# A nanobody interface with Drosophila Stellate protein

The starting design is a 119-residue nanobody that lies against Stellate protein CG33237 of *Drosophila melanogaster*, using both its complementarity-determining regions (CDRs) and one face of its framework.

Target sequence: MSSSQNNNSSWIDWFLGIKGNQFLCRVPTDYVQDTFNQMGLEYFSEILDVILKPVIDSSSGLLYGDEKKWYGMIHARYIRSERGLIAMHRKYMRGDFGSCPNISCDRQNTLPVGLSAVWGKSTVKIHCPRCKSNFHPKSDTQLDGAMFGPSFPDIFFSLLPNLTSPLDDPRT

Starting nanobody: ELQLVESGGGLVQAGGSLTVSCAASGDTFSSYSVGWSRQAPGKERELVAEIGTSGKTKYADTVKGRFTISRDNAKNTLYLQMNSLKPEDTAMYYCAAVHAERPAGIDHWGQGTQVTVSG

Co-folded model of the target and the binder:
């Protein structure tokens, strides 16, 4: 009898599947496990086993609590890495972050941005590269803006030629 | 913005000891998680040790029991005491800092100090 290998989804898979979380990309397991990438995330090692393991409903044993916050913090680092920029570029080209509400921007695809790098200050916004403005997303996302940070669109668009083929480059 | 300067590197015999230091300036040192990473020629960078704003420490498995990280917030200085040194500890050692409340912020790095273990 063969067993299904897809029945053991991780906390990360579960979290990314929640409606409203589609702005997030998946941080790869090897990135999360690399202690170099964890620097400064003081309690991250305590939650590492939880976020990499199948979802469990445990009422005990978690002293530090907020897996969403810690995933958001490592996500904010990851999306600025070369691998994360490539992953976010694919989501951007698919239109995963919505489009600019300004009618003169002709449905320009947008990018997520946080107004602050500090957790708990504001929810995620969308940034239009055409009009250079930030807007509330039309989706029901309630993600913390610190999961993306204030510099992400600038970093992303400054490196865009290095992330795309020449046919995808919007150099005009 | 936070500036970091490493010192104390040098040549040491296997089995010996060395302390490297990192002096911080330009911002509130106590608001940063700080640590040491290293890079040997031809290898990827790795985290060696870190100490958080709460004083909580973490060590790479390869250095546990031999290295001790500490910080002195009054002197804005981070230390790494390295004992029982091995040739594989030879690397450029970098001080690094991340503001504890701004994970999307810019990581701060020093220019590094060379540690070479012979024998």
């Amino acid at each position: 009898m063969s067993s299904s290998q897809n029945n053991n989804s991780s906390w990360i898979d579960w979290f990314l599947g929640i409606k409203g979380n589609q702005f997030l990309c998946r941080v790869p397991t090897d990135y999360v496990q690399d202690t170099f990438n964890q620097m400064g995330l003081e309690y991250f090692s305590e939650i590492l086993d939880v976020i990499l393991k199948p979802v469990i409903d445990s009422s005990s044993g978690l002293l530090y609590g907020d897996e969403k916050k810690w995933y958001g913090m490592i996500h904010a680092r990851y999306i600025r890495s070369e691998r994360g920029l490539i992953a976010m570029h694919r989501k951007y080209m698919r239109g995963d972050f919505g489009s600019c509400p300004n009618i003169s921007c002709d449905r320009q695809n947008t990018l997520p941005v946080g107004l602050s790098a500090v957790w708990g200050k504001s929810t995620v916004k969308i940034h239009c590269p055409r009009c250079k403005s930030n807007f509330h997303p039309k989706s029901d996302t309630q993600l913390d803006g610190a999961m993306f940070g204030p510099s992400f669109p600038d970093i992303f668009f400054s490196l865009l030629p290095n992330l795309t083929s020449p046919l995808d480059d919007p150099r005009t | 913005e936070l500036q970091l300067v490493e010192s104390g590197g040098g040549l040491v015999q296997a089995g010996g000891s060395l302390t490297v230091s990192c002096a911080a300036s330009g911002d509130t040192f106590s608001s940063y998680s700080v640590g040491w990473s290293r890079q040997a020629p031809g290898k990827e960078r790795e985290l060696v040790a870190e100490i958080g704003t709460s004083g909580k420490t973490k060590y790479a498995d390869t250095v546990k029991g031999r290295f001790t990280i500490s910080r002195d917030n009054a002197k804005n200085t981070l230390y790494l005491q390295m004992n029982s040194l091995k040739p594989e500890d030879t690397a450029m050692y970098y001080c690094a800092a991340v503001h504890a409340e701004r994970p999307a912020g810019i990581d701060h790095w020093g220019q590094g100090t060379q540690v070479t273990v012979s024998g």

Numbering is sequential along each chain, not by an antibody scheme. All structures here are predicted, and the outcomes are computed from their interfaces rather than measured.

Framework residues S37, R45 and W109 gather around target F36, while binder L47, E50 and A96 meet target M39. CDR2 makes polar contacts with target E42 and E46, and CDR3 reaches target M73, R80, A117 and V118. Each mutant is built from and compared with the reference, the best design so far.

## CDR3 and CDR2 along the target surface

Carrying V98F/A104L/G105M, the binder forms an interaction predicted to match that of the starting reference. In CDR3, F98 adds target M39 and R77 to valine's contact with G40. L104 rests against target A76 and R80, and M105 against R77, but both positions lose their backbone hydrogen bonds to R80. Added packing may merely offset the lost bonds, and the reference stands.

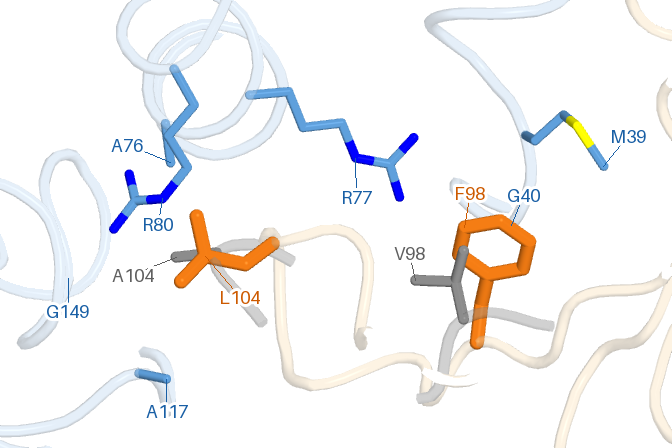
A104L and V98F, with old side chains in gray and new in orange, beside target M39, G40, A76, R77 and R80 in blue. Each close-up shows one of several predicted models, with close polar atoms joined by dashes; the discussion ignores those that don't recur across predictions.

The K56H/G105D mutant should bind more tightly than the reference. In CDR2, H56 lies against target Y43, giving up lysine's contact with E42 and salt bridge to E46. In CDR3, D105 exchanges a backbone hydrogen bond for a salt bridge with target R80. Charge pairing is a plausible benefit, though either replacement could be responsible. Both enter the reference.

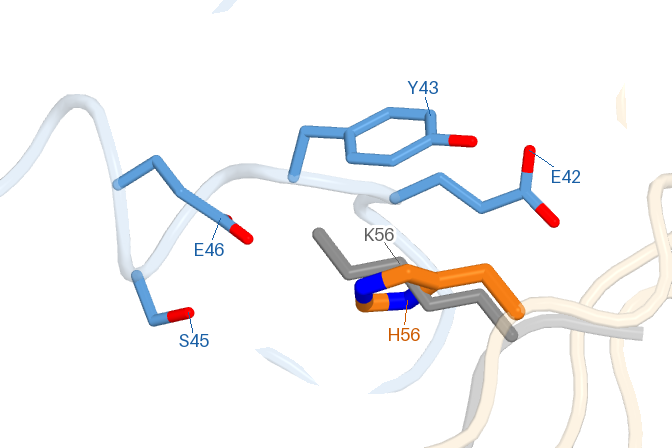
K56H beside target E42, Y43, S45 and E46.

With G52A/P103L, the modelled complex appears about as stable as the reference, and neither replacement is kept. Binder position 52 only grazes target E42, before and after. L103 preserves proline's contact with target M73 and backbone hydrogen bond to R77, and extends to L41 and W70. Leucine suits this hydrophobic patch chemically, but the pair brings no net gain.

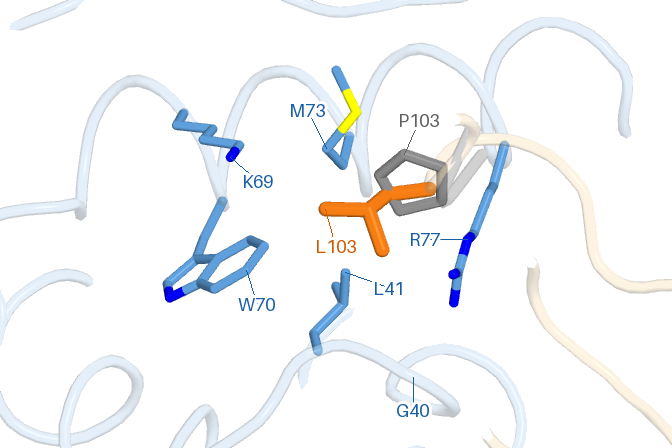
P103L among target L41, W70, M73 and R77.

Carrying R102E/D105Y, the binder is expected to bind like the reference, which stays in place. Position 102 touches target A117 whichever charge it bears. Y105 forfeits the salt bridge to target R80 and only brushes R77. New contacts from binder I106 to target M39 and binder H108 to target F36 may compensate.

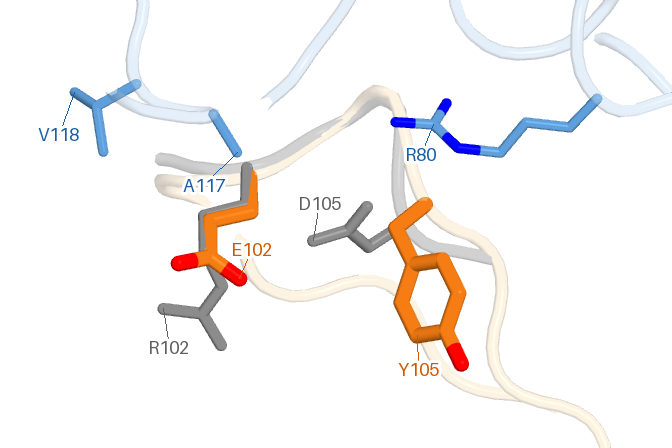
R102E and D105Y near target R80, A117 and V118.

H56W/P103W seems to diminish predicted affinity and is set aside. W56 leaves target Y43 to contact and hydrogen-bond with E42. W103 keeps proline's contacts and adds target G40, L41 and W70, but binder V98 loses target G40 and binder L47 loses target T35. The bulky rings may gain their contacts by displacing others.

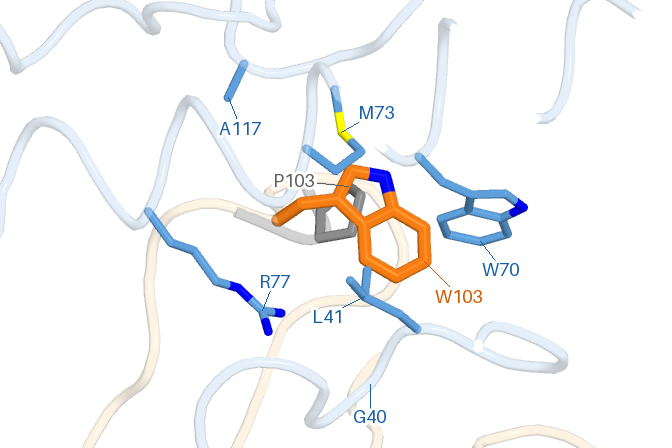
P103W among target G40, L41, W70, M73 and R77.

The computed affinity of P103L/D105Y comes out slightly ahead of the reference. L103 again reaches beyond target M73 to L41 and W70. Y105 trades the salt bridge for packing against target R80 and A117, and binder I106 gains target F36 and M39. Each replacement appeared earlier in a neutral mutant, so the modest benefit may depend on their combination. Both are carried forward.

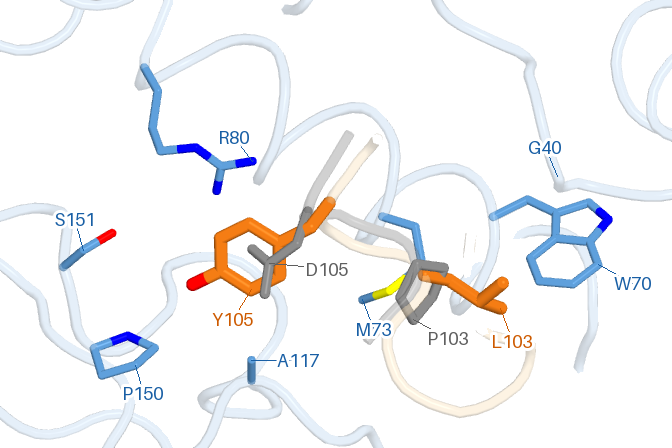
P103L and D105Y with target W70, M73, R80 and A117.

## CDR1 and CDR2 opposite target M39 and E42

Carrying G35V/G52N, the binder forms an interaction predicted to be weaker than that of the reference. Where the glycines scarcely reached the target, V35 in CDR1 meets target M39 and N52 in CDR2 hydrogen-bonds to target E42. However, binder E50 and A96 lose their packing against that methionine, suggesting that filling this space disturbs an existing fit. The pair is dropped.

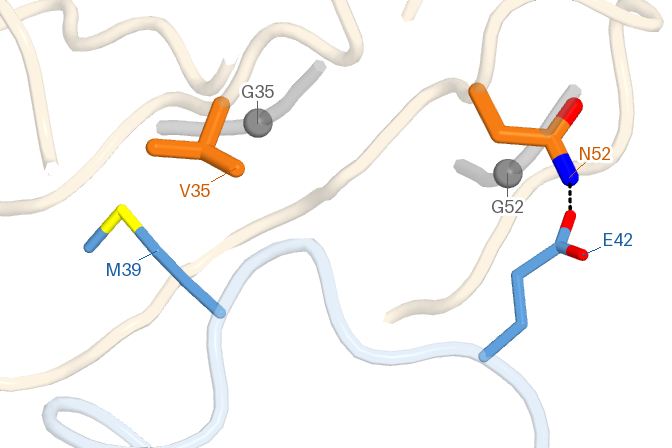
G35V and G52N opposite target M39 and E42.

## CDR3 against the helix bearing target M73, R77 and R80

The L103I/Y105V/I106P mutant should bind far less tightly than the reference and is discarded. I103 retains target M73 but shifts from L41 and W70 to A76 and A146, its backbone hydrogen bond moving from R77 to R80. V105 loses tyrosine's packing, and P106 keeps target M39 but releases F36 and R77. Proline and β-branched residues restrict the backbone, so together they may reseat the loop.

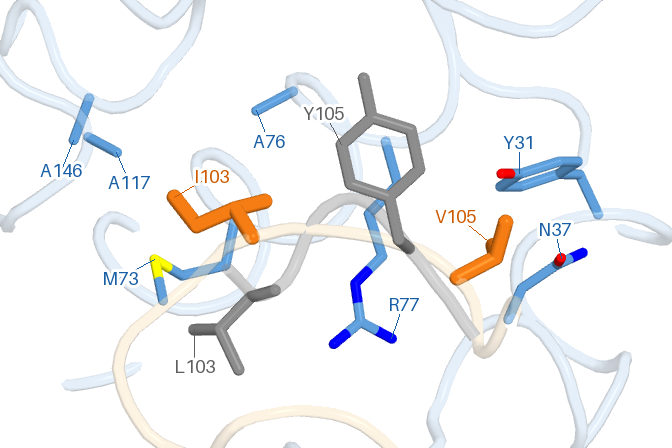
L103I and Y105V near target M73, A76, R77, A117 and A146, with the old binder superimposed on the new pose.

With T53R/L103A/A104D, the modelled complex appears far less stable than the reference, which is retained. Position 53 in CDR2 keeps its backbone hydrogen bond to target E42. A103 abandons target L41, W70, M73 and R77 for a backbone hydrogen bond with A117. D104 replaces its backbone bond to target R80 with a salt bridge, while binder Y105 leaves target R80 and A117. The new charge pair apparently cannot repay the lost packing.

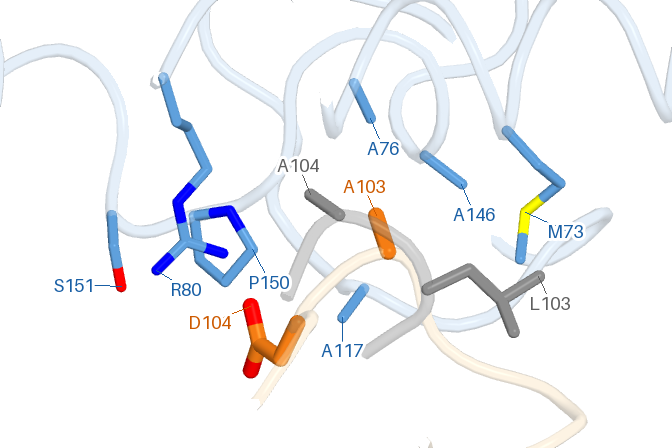
L103A and A104D near target M73, R80 and A117, with the old binder superimposed on the new pose.

Carrying V98I/L103P/A104E, the binder is expected to bind worse than the reference, and none of the replacements is kept. I98 holds target M39 but loses G40, and P103 gives up target L41 and W70 while gaining A117. E104 lies against target A76 and R80, exchanging a backbone bond for a salt bridge to the arginine. Again, an acid here seems not to make up for reduced hydrophobic contact.

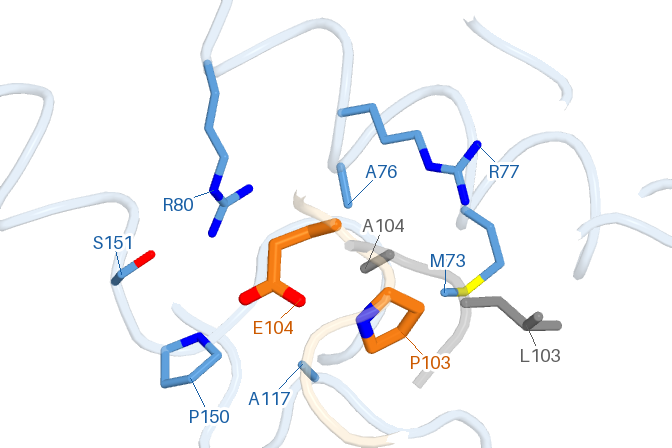
L103P and A104E with target M73, A76, R77, R80 and A117.

Y105T/I106Y seems to diminish predicted affinity sharply. In the reference, which stands, Y105 covers target R80 and A117, and I106 sits among target F36, M39 and R77. The mutant cannot be placed reliably, so its contacts offer no explanation.

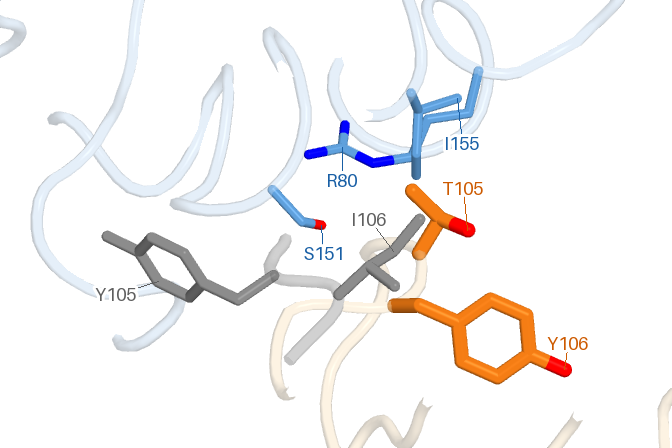
Y105T and I106Y near target R80, S151 and I155, with the old binder superimposed on the new pose.

## The CDRs around target G40, E42 and A117

The computed affinity of S33Y/S54F comes out about even with the reference, which is unchanged. In CDR1, Y33 turns serine's glancing approach into packing with target G40 and E42 and a hydrogen bond to the latter. Position 54 in CDR2 goes from grazing target E42 to having no stable partner. The added contacts bring no evident advantage.

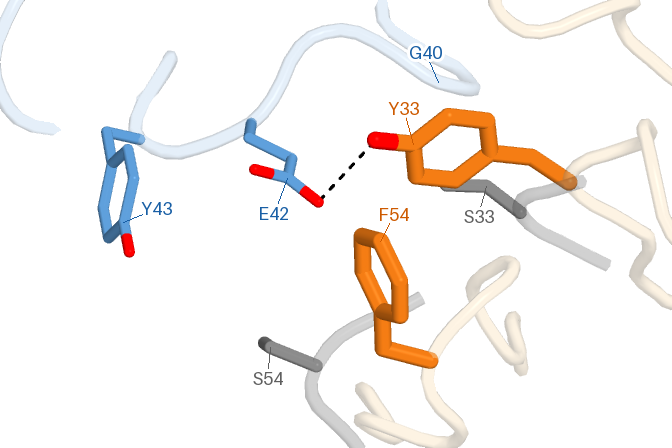
S33Y and S54F near target G40, E42 and Y43.

Carrying S54I/Y105Q, the binder forms an interaction predicted to be weaker than that of the reference, and the pair is dropped. I54 finds no lasting contact. Q105 hydrogen-bonds to target R80 instead of covering R80 and A117, and binder A104 loses its backbone bond to that arginine. A flexible amide may substitute poorly for a broad ring.

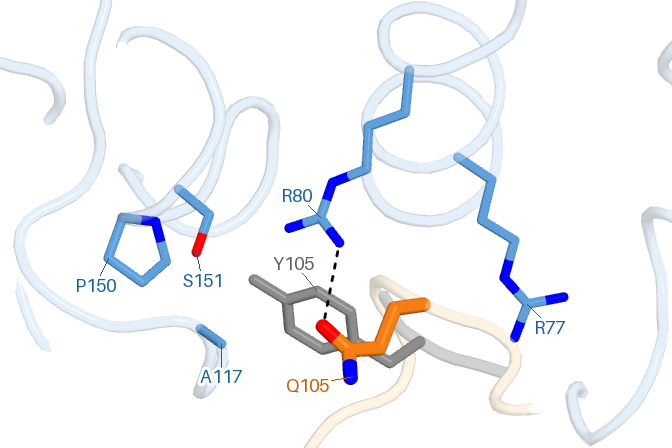
Y105Q beside target R77, R80, A117 and S151.

The V34M/S54G/R102E mutant should bind more tightly than the reference, and all three replacements are kept. M34 in CDR1, like valine, only brushes target M39, and G54 has no steady partner. E102 lightly approaches target A117 and V118, where arginine had no persistent contact. Binder A96 gains target F36, but these small changes do not clearly explain the improvement.

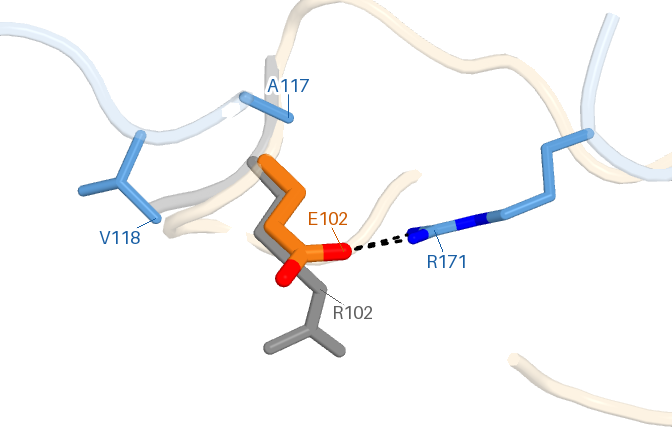
R102E near target A117, V118 and R171.

With G35W/D107E, the modelled complex appears far less stable than the new reference, and both replacements are rejected. Position 107 in CDR3 has no lasting target contact with either acid. W35 presses against target Q38, M39 and G40, where glycine hardly reached M39. Binder E50 loses target M39 and its hydrogen bond to G40, and binder S37 loses target F36. The large ring probably crowds these interactions, although its effect is not isolated.

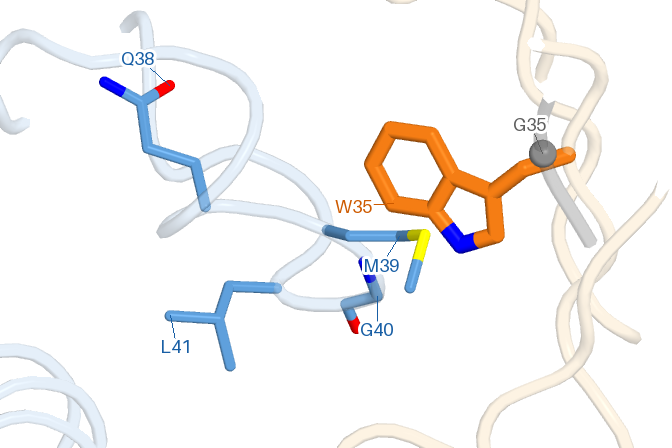
G35W beside target Q38, M39, G40 and L41.

## The interface as a whole

The best design carries V34M/S54G/K56H/R102E/P103L/G105Y relative to the start. It is predicted to bind far better, with a confidently modelled interface.

Final nanobody: ELQLVESGGGLVQAGGSLTVSCAASGDTFSSYSMGWSRQAPGKERELVAEIGTGGHTKYADTVKGRFTISRDNAKNTLYLQMNSLKPEDTAMYYCAAVHAEELAYIDHWGQGTQVTVSG

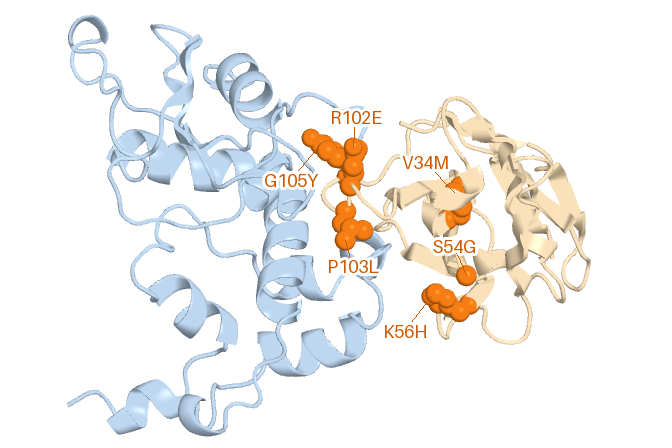
The final complex, with the target in pale blue, the binder in pale orange and side chains that differ from the start as orange spheres.

The predictions favor a binder that closely surrounds target F36 and M39. Binder S37, R45, L47, A96, V98, I106 and H108 supply this surface, with aliphatic side chains facing the methionine, while binder E50 also hydrogen-bonds to the backbone of target G40. In CDR3, they favor leucine at 103 reaching target L41, W70 and M73, a small residue at 104 whose backbone bonds to target R80, and tyrosine at 105 across target R80 and A117. Aspartate at 105 is a close alternative when position 103 is proline.

They disfavor mutants that enlarge binder G35, shorten L103 while placing an acid at 104, or replace Y105 and I106 together. Because every mutant combines replacements, these preferences are inferences. They suggest judging a new contact by what it displaces as well as by what it adds.